Substitutions in a minibinder designed against a Haplochromini protein

The target was the reverse transcriptase zinc-binding domain-containing protein from Haplochromini, possibly a single domain of it.

Target sequence: MAKYRLMADYLCWKCKIEAGTFLHCFWECSLIAPFWKKVVTLLKGWSGLEVPLTPELCLLGDRSHIPRIHNNIFTVVMVGLVTASRIILRHWKTTVHPELKDWIRAMYILILIQV

Starting binder sequence: SVRERLRRIKRKAESNSPRDRRSGAREAIQLVREFPGSKSDALSIMLKAVKRNSELNPYFLEFLQTMAEQ

Co-folded model of the target and the binder:
Amino acid sequence: MAKYRLMADYLCWKCKIEAGTFLHCFWECSLIAPFWKKVVTLLKGWSGLEVPLTPELCLLGDRSHIPRIHNNIFTVVMVGLVTASRIILRHWKTTVHPELKDWIRAMYILILIQV
Amino acid sequence: SVRERLRRIKRKAESNSPRDRRSGAREAIQLVREFPGSKSDALSIMLKAVKRNSELNPYFLEFLQTMAEQ
Repeated sequence: MAKYRLMADYLCWKCKIEAGTFLHCFWECSLIAPFWKKVVTLLKGWSGLEVPLTPELCLLGDRSHIPRIHNNIFTVVMVGLVTASRIILRHWKTTVHPELKDWIRAMYILILIQV
Repeated sequence: SVRERLRRIKRKAESNSPRDRRSGAREAIQLVREFPGSKSDALSIMLKAVKRNSELNPYFLEFLQTMAEQ
């Protein structure tokens, strides 16, 4: 019983199939990875910049693979990646997974404030 | 052409007329709907316009939603 409860406590809150490691819950989960793909795809299309779908960029903020340009568009890309992380964290340890409509709404507000 | 439409949108968005600015915003929404390849150029114009003109805020939300649909 205790061992079984500990295994259930290890499971991802959203998919309930894989172990709930940080990397799984924040990046690899079948309910999270599509959200990152949509966000990165949109940011590529919006900016015209190469925005790689990688944990180095999206989770760690390693910008070394993005051309350095000084404009509002680059700022939108960075705000977009941070916003995606914050939405995932908002629903951390819940069954609710992030949706693109929430990211769009957040982007609207944050662009008006920060860009 | 897309280039000509972008020039018109930019001119309207930079106008002193609120009516022209709103018309330019609506045209930007329609352009990205028709030509997804115009997204980055249209976004550049809309970012500058909405930063200076808060009456464009509802149009900017619609613009972002439209860009996400493509």

All structures and effects described here came from computation rather than experiment.

In the first step, making K39S+L43V+L61F in the binder lowered predicted binding sharply. On the binder's third helix, Lys39 had grazed target Gly45 and Trp46, and Leu43 had rested against target Trp46 and Ile73. On its fourth, Leu61 had met target Tyr108. The variant could not be placed reliably, and no single substitution could be blamed.

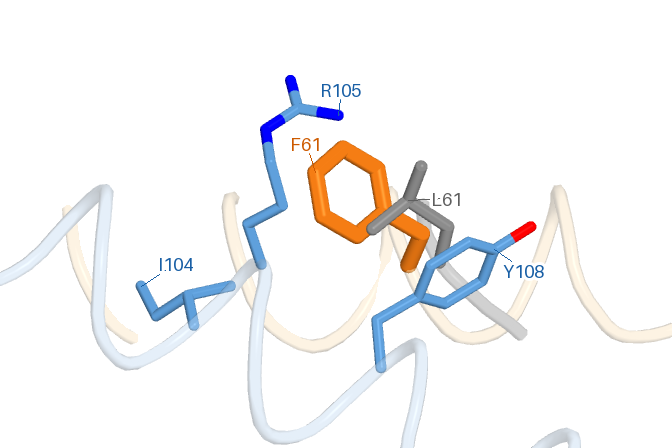
L61F near target Ile104, Arg105 and Tyr108, with the old side chain in gray, the new one in orange and target residues in blue. Here and below, any dashes link polar atoms that lie close in one sampled model; the text goes by what most predictions agree on, which may be fewer bonds.

Relative to the current lead, still the starting binder, L43Q seemed in the model to strongly disfavor complex formation. No dependable binding arrangement emerged. Glutamine probably put a polar amide where leucine had covered the nonpolar surfaces of target Trp46 and Ile73.

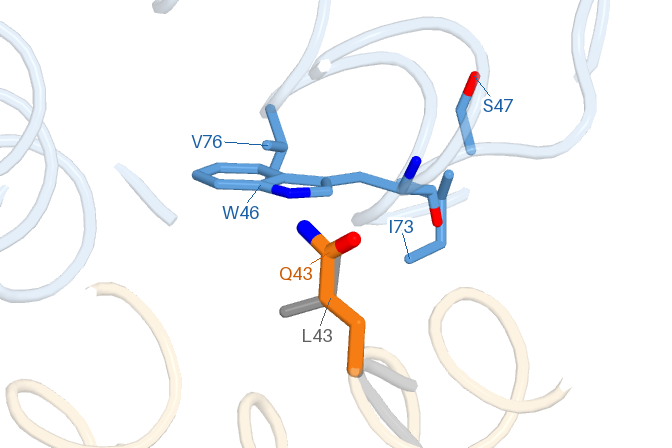
L43Q, overlaid on the earlier pose, with target Trp46, Ile73 and Val76.

After Q65F, the binder was predicted to bind more loosely. Gln65, on the fourth helix, had only brushed target Ile104, and the variant's position was uncertain. A bulky aromatic ring may have been a poor fit at this edge of the interface.

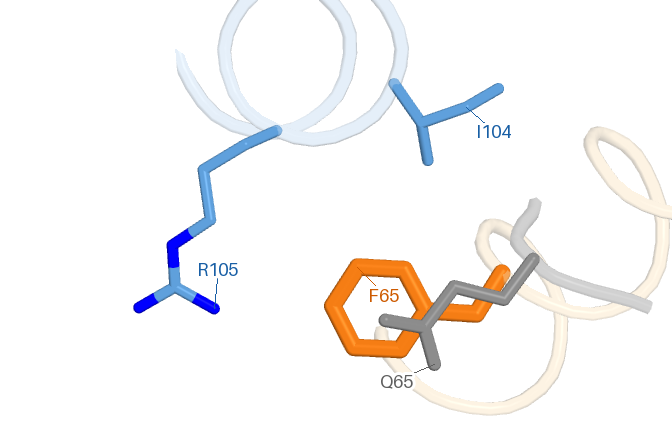
Q65F, overlaid on the earlier pose, with target Ile104 and Arg105.

In a word, the prediction for Q70S was better, and it was carried forward. Neither residue at the binder's C-terminus touched the target consistently, but binder Met67 gained a backbone hydrogen bond to target Trp46. The smaller residue may have helped indirectly, by letting the end of the helix settle.

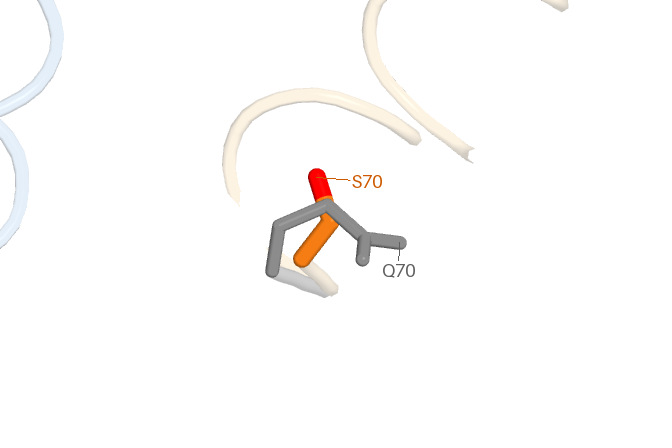
Q70S, with no target residue close enough to be drawn.

Making V50M+K51I+A68E caused a large fall in predicted binding. Binder Val50 and Lys51, on the third helix, had lain against target Leu112 and Val115, respectively, and Ala68, on the fourth, against target Leu42 and Ile104. The new complex was not modelled with confidence. A charge in alanine's hydrophobic niche was a plausible cause, though it was not tested alone.

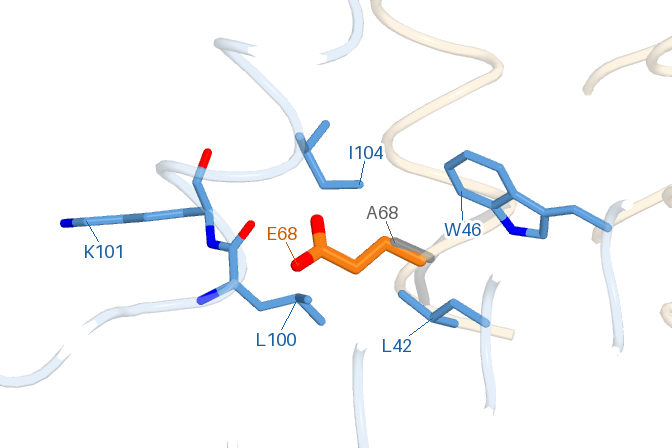
A68E, overlaid on the earlier pose, with target Leu42, Trp46 and Ile104.

Relative to the current lead, E55D appeared to favor the modelled complex, and it was retained. The substitution shortened an acidic side chain on the fourth helix. Neither form made lasting contact with the target, so the contacts did not explain the gain.

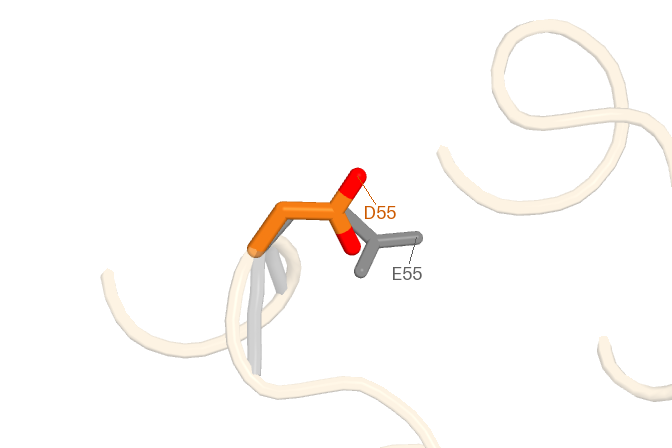
E55D, which had no target residue near enough to show.

After K51Q, the binder was expected to bind about as before, and Lys51 was kept. Glutamine leaned on target Val115 just as lysine had, suggesting that the carbon portion of the side chain mattered more than its charge.

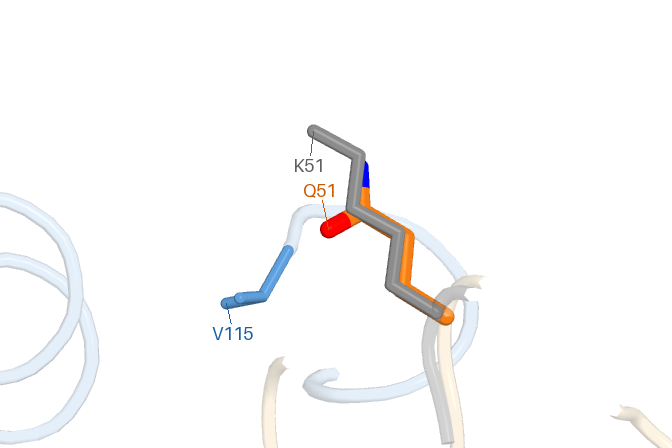
K51Q beside target Val115.

The computed verdict on L64N was much worse. Binder Leu64, on the fourth helix, had nestled among target Trp46, Tyr108 and Ile111, and its replacement left the binder without a reliable placement. Asparagine is shorter and polar, and probably could neither fill this hydrophobic site nor satisfy its amide there.

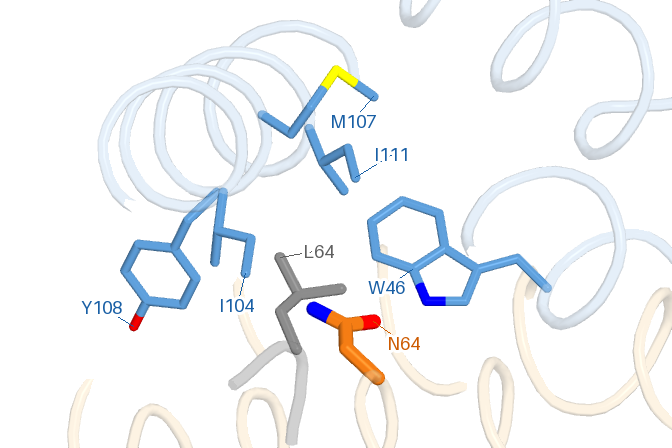
L64N with target Trp46, Tyr108 and Ile111.

Making L61A reduced predicted binding greatly. Alanine still touched target Tyr108, and binder Phe60 even gained contact with target Leu112. A methyl group presumably covered too little of the tyrosine ring, so keeping a contact was not the same as keeping its contribution.

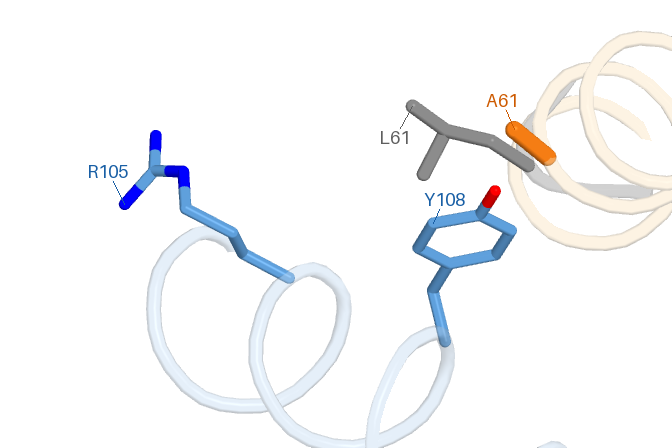
L61A with target Arg105 and Tyr108.

Compared with the current lead, F60M was predicted to strongly disfavor complex formation. On the fourth helix, methionine reached target Tyr108 and Ile111 as phenylalanine had. However, binder Val50 lost contact with target Leu112, and binder Met67 lost its backbone hydrogen bond to target Trp46. The rigid ring may have braced the wider interface in a way that a flexible chain could not.

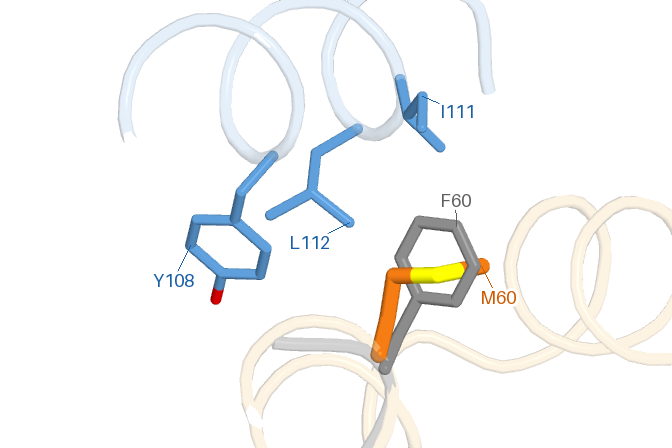
F60M with target Tyr108, Ile111 and Leu112.

After Q65E, the binder was predicted to bind more tightly, and this variant became the current lead. Gln65 had by then skimmed target Ile104 and Arg105, whereas glutamate skimmed only Ile104. Longer-range attraction to the arginine was conceivable, but no salt bridge appeared and the contacts left the gain unexplained.

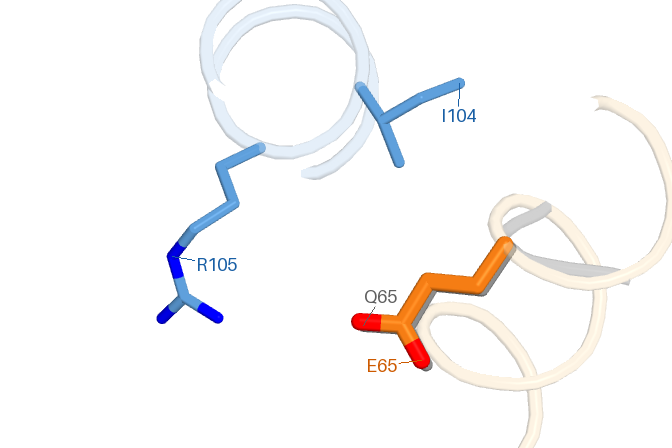
Q65E near target Ile104 and Arg105.

Summed up briefly, L43F+L47F+V50E was far worse in the prediction. Along the binder's third helix, Leu43 had met target Trp46 and Ile73, Leu47 had met target Asn72 and Val76, and Val50 had met target Leu112. No trustworthy complex was obtained. Crowding by the rings, a charge beside Leu112, or both could have been responsible.

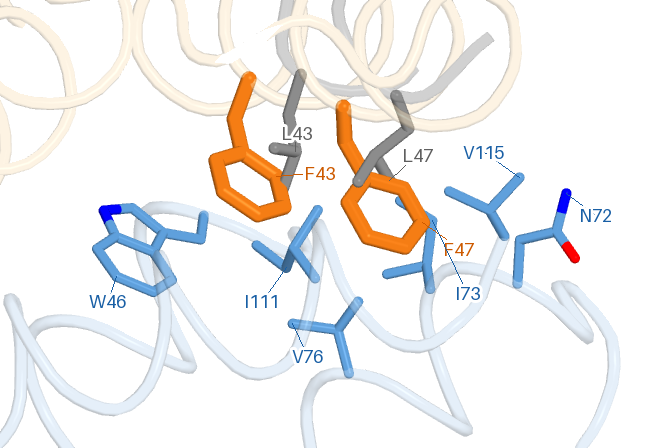
L43F and L47F with target Trp46, Asn72, Ile73 and Val76.

Making S40P+S44Q+N57H raised predicted binding, and all three substitutions were carried forward. On the third helix, Ser40 had only skirted the target, whereas proline sat against target Trp46 and Ser47. Ser44 had just reached target Ile73, whereas the longer glutamine lay against it and target His70. On the fourth helix, His57 kept asparagine's backbone hydrogen bond to target Tyr108 and its contact with target Leu112, which binder Phe60 now also touched. Fuller packing probably helped, although this step could not apportion the credit.

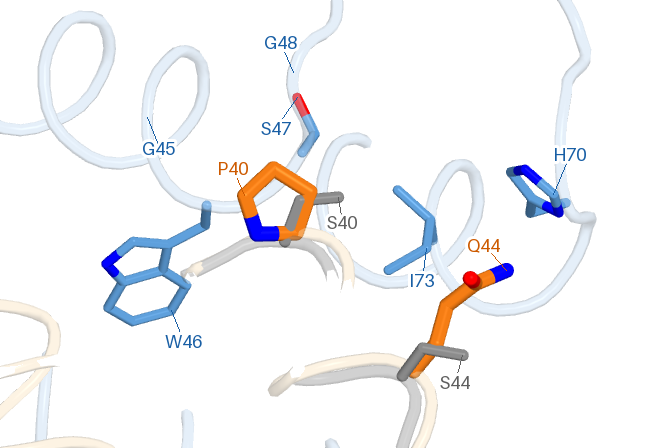
S40P and S44Q with target Trp46, Ser47, His70 and Ile73.

Relative to the current lead, P40M seemed to weigh heavily against complex formation in the model. Proline had fitted against target Trp46 and Ser47, and with methionine the binder could not be positioned with any certainty. Since serine had also been accommodated, the site probably lacked room for a long side chain.

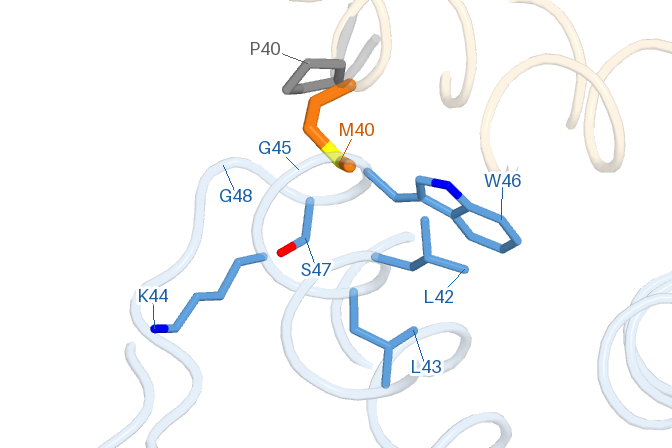
P40M, overlaid on the earlier pose, with target Gly45, Trp46 and Ser47.

After V50I, predicted binding was essentially unchanged, and Val50 stayed. Isoleucine maintained the contact with target Leu112, while binder Phe60 lost its own. The extra carbon may simply have redistributed the packing around that leucine.

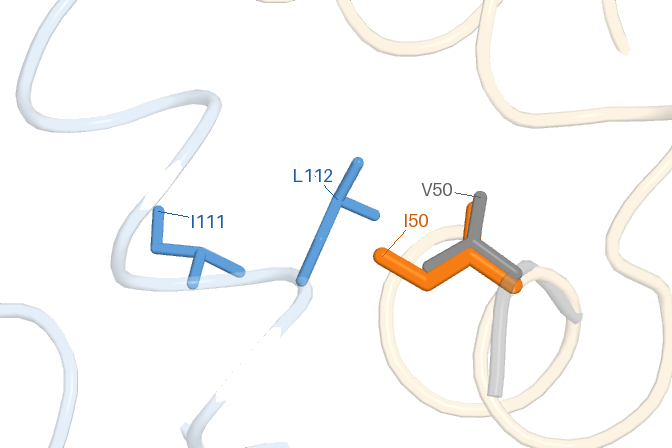
V50I with target Ile111 and Leu112.

In a word, H57N was computationally neutral, and His57 was kept. The restored asparagine made the same backbone hydrogen bond to target Tyr108 and the same contact with target Leu112. This reversion implied that the earlier gain had come mainly from S40P, S44Q or both.

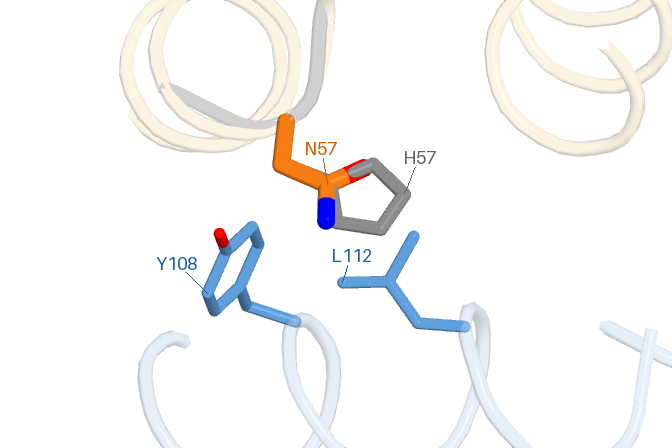
H57N with target Tyr108 and Leu112.

Making K39H+K48N+V50I left predicted binding about where it was, and the set was not adopted. Binder Lys48, on the third helix, had made no persistent contact, whereas asparagine formed a hydrogen bond to target Asn72. His39 only grazed target Gly45 and Trp46, where lysine had by then rested on Trp46, and Ile50 met target Val115 instead of Leu112. Binder Phe60 also lost target Leu112, and binder Met67 its hydrogen bond to target Trp46. Gains and losses may have cancelled.

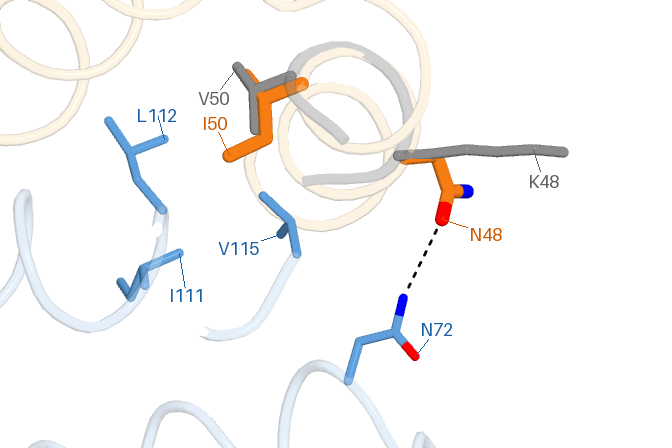
K48N and V50I with target Asn72, Leu112 and Val115.

Against the current lead, K39L+K51M+A68I was predicted to disfavor the complex markedly. Binder Lys39 had contacted target Trp46, Lys51 target Val115, and Ala68 target Leu42 and Ile104. Despite its added hydrophobicity, the variant had no well-defined placement. Isoleucine may have overfilled the alanine site, but both sets that enlarged Ala68 also altered other residues, so the cause remained open.

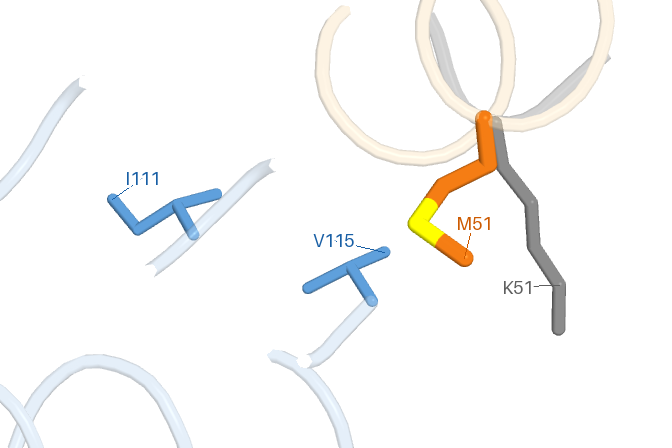
K51M, overlaid on the earlier pose, with target Ile111 and Val115.

The best design overall carried S40P+S44Q+E55D+N57H+Q65E+Q70S. It was predicted to bind far better than the starting binder, and its interface was modelled confidently.

Final binder sequence: SVRERLRRIKRKAESNSPRDRRSGAREAIQLVREFPGSKPDALQIMLKAVKRNSDLHPYFLEFLETMAES

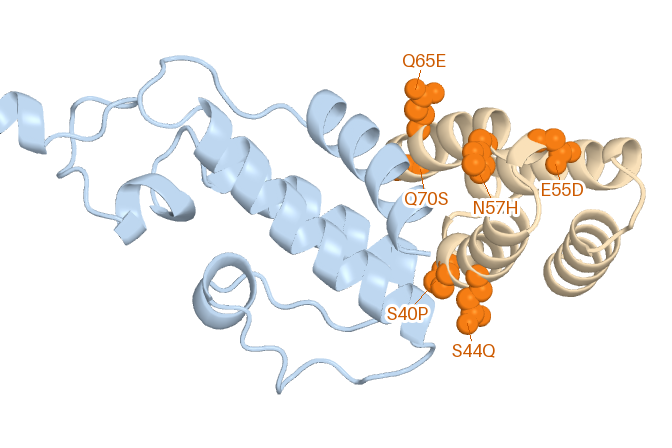
The whole final complex, with the target in pale blue, the binder in pale orange and the side chains that differ from the start as orange spheres.

Overall, the predictions favored a closely fitted, mostly hydrophobic face formed by the binder's third and fourth helices. The clearest preferences were for binder Leu43 against target Trp46 and Ile73, Phe60 against target Tyr108, Ile111 and Leu112, Leu61 against target Tyr108, and Leu64 among target Trp46, Tyr108 and Ile111. Binder Leu47, Met67 and Ala68 extended this face, though none was varied alone. Around it, the models favored a compact residue at binder position 40, with Pro40 and Gln44 as a pair, along with Asp55, Glu65 and Ser70. They accepted valine or isoleucine at 50, lysine or glutamine at 51, and histidine or asparagine at 57. They argued against polar residues at 43 and 64, trimming Leu61, exchanging the Phe60 ring for a flexible chain, and bulky residues at 40, 65 and, less certainly, 68.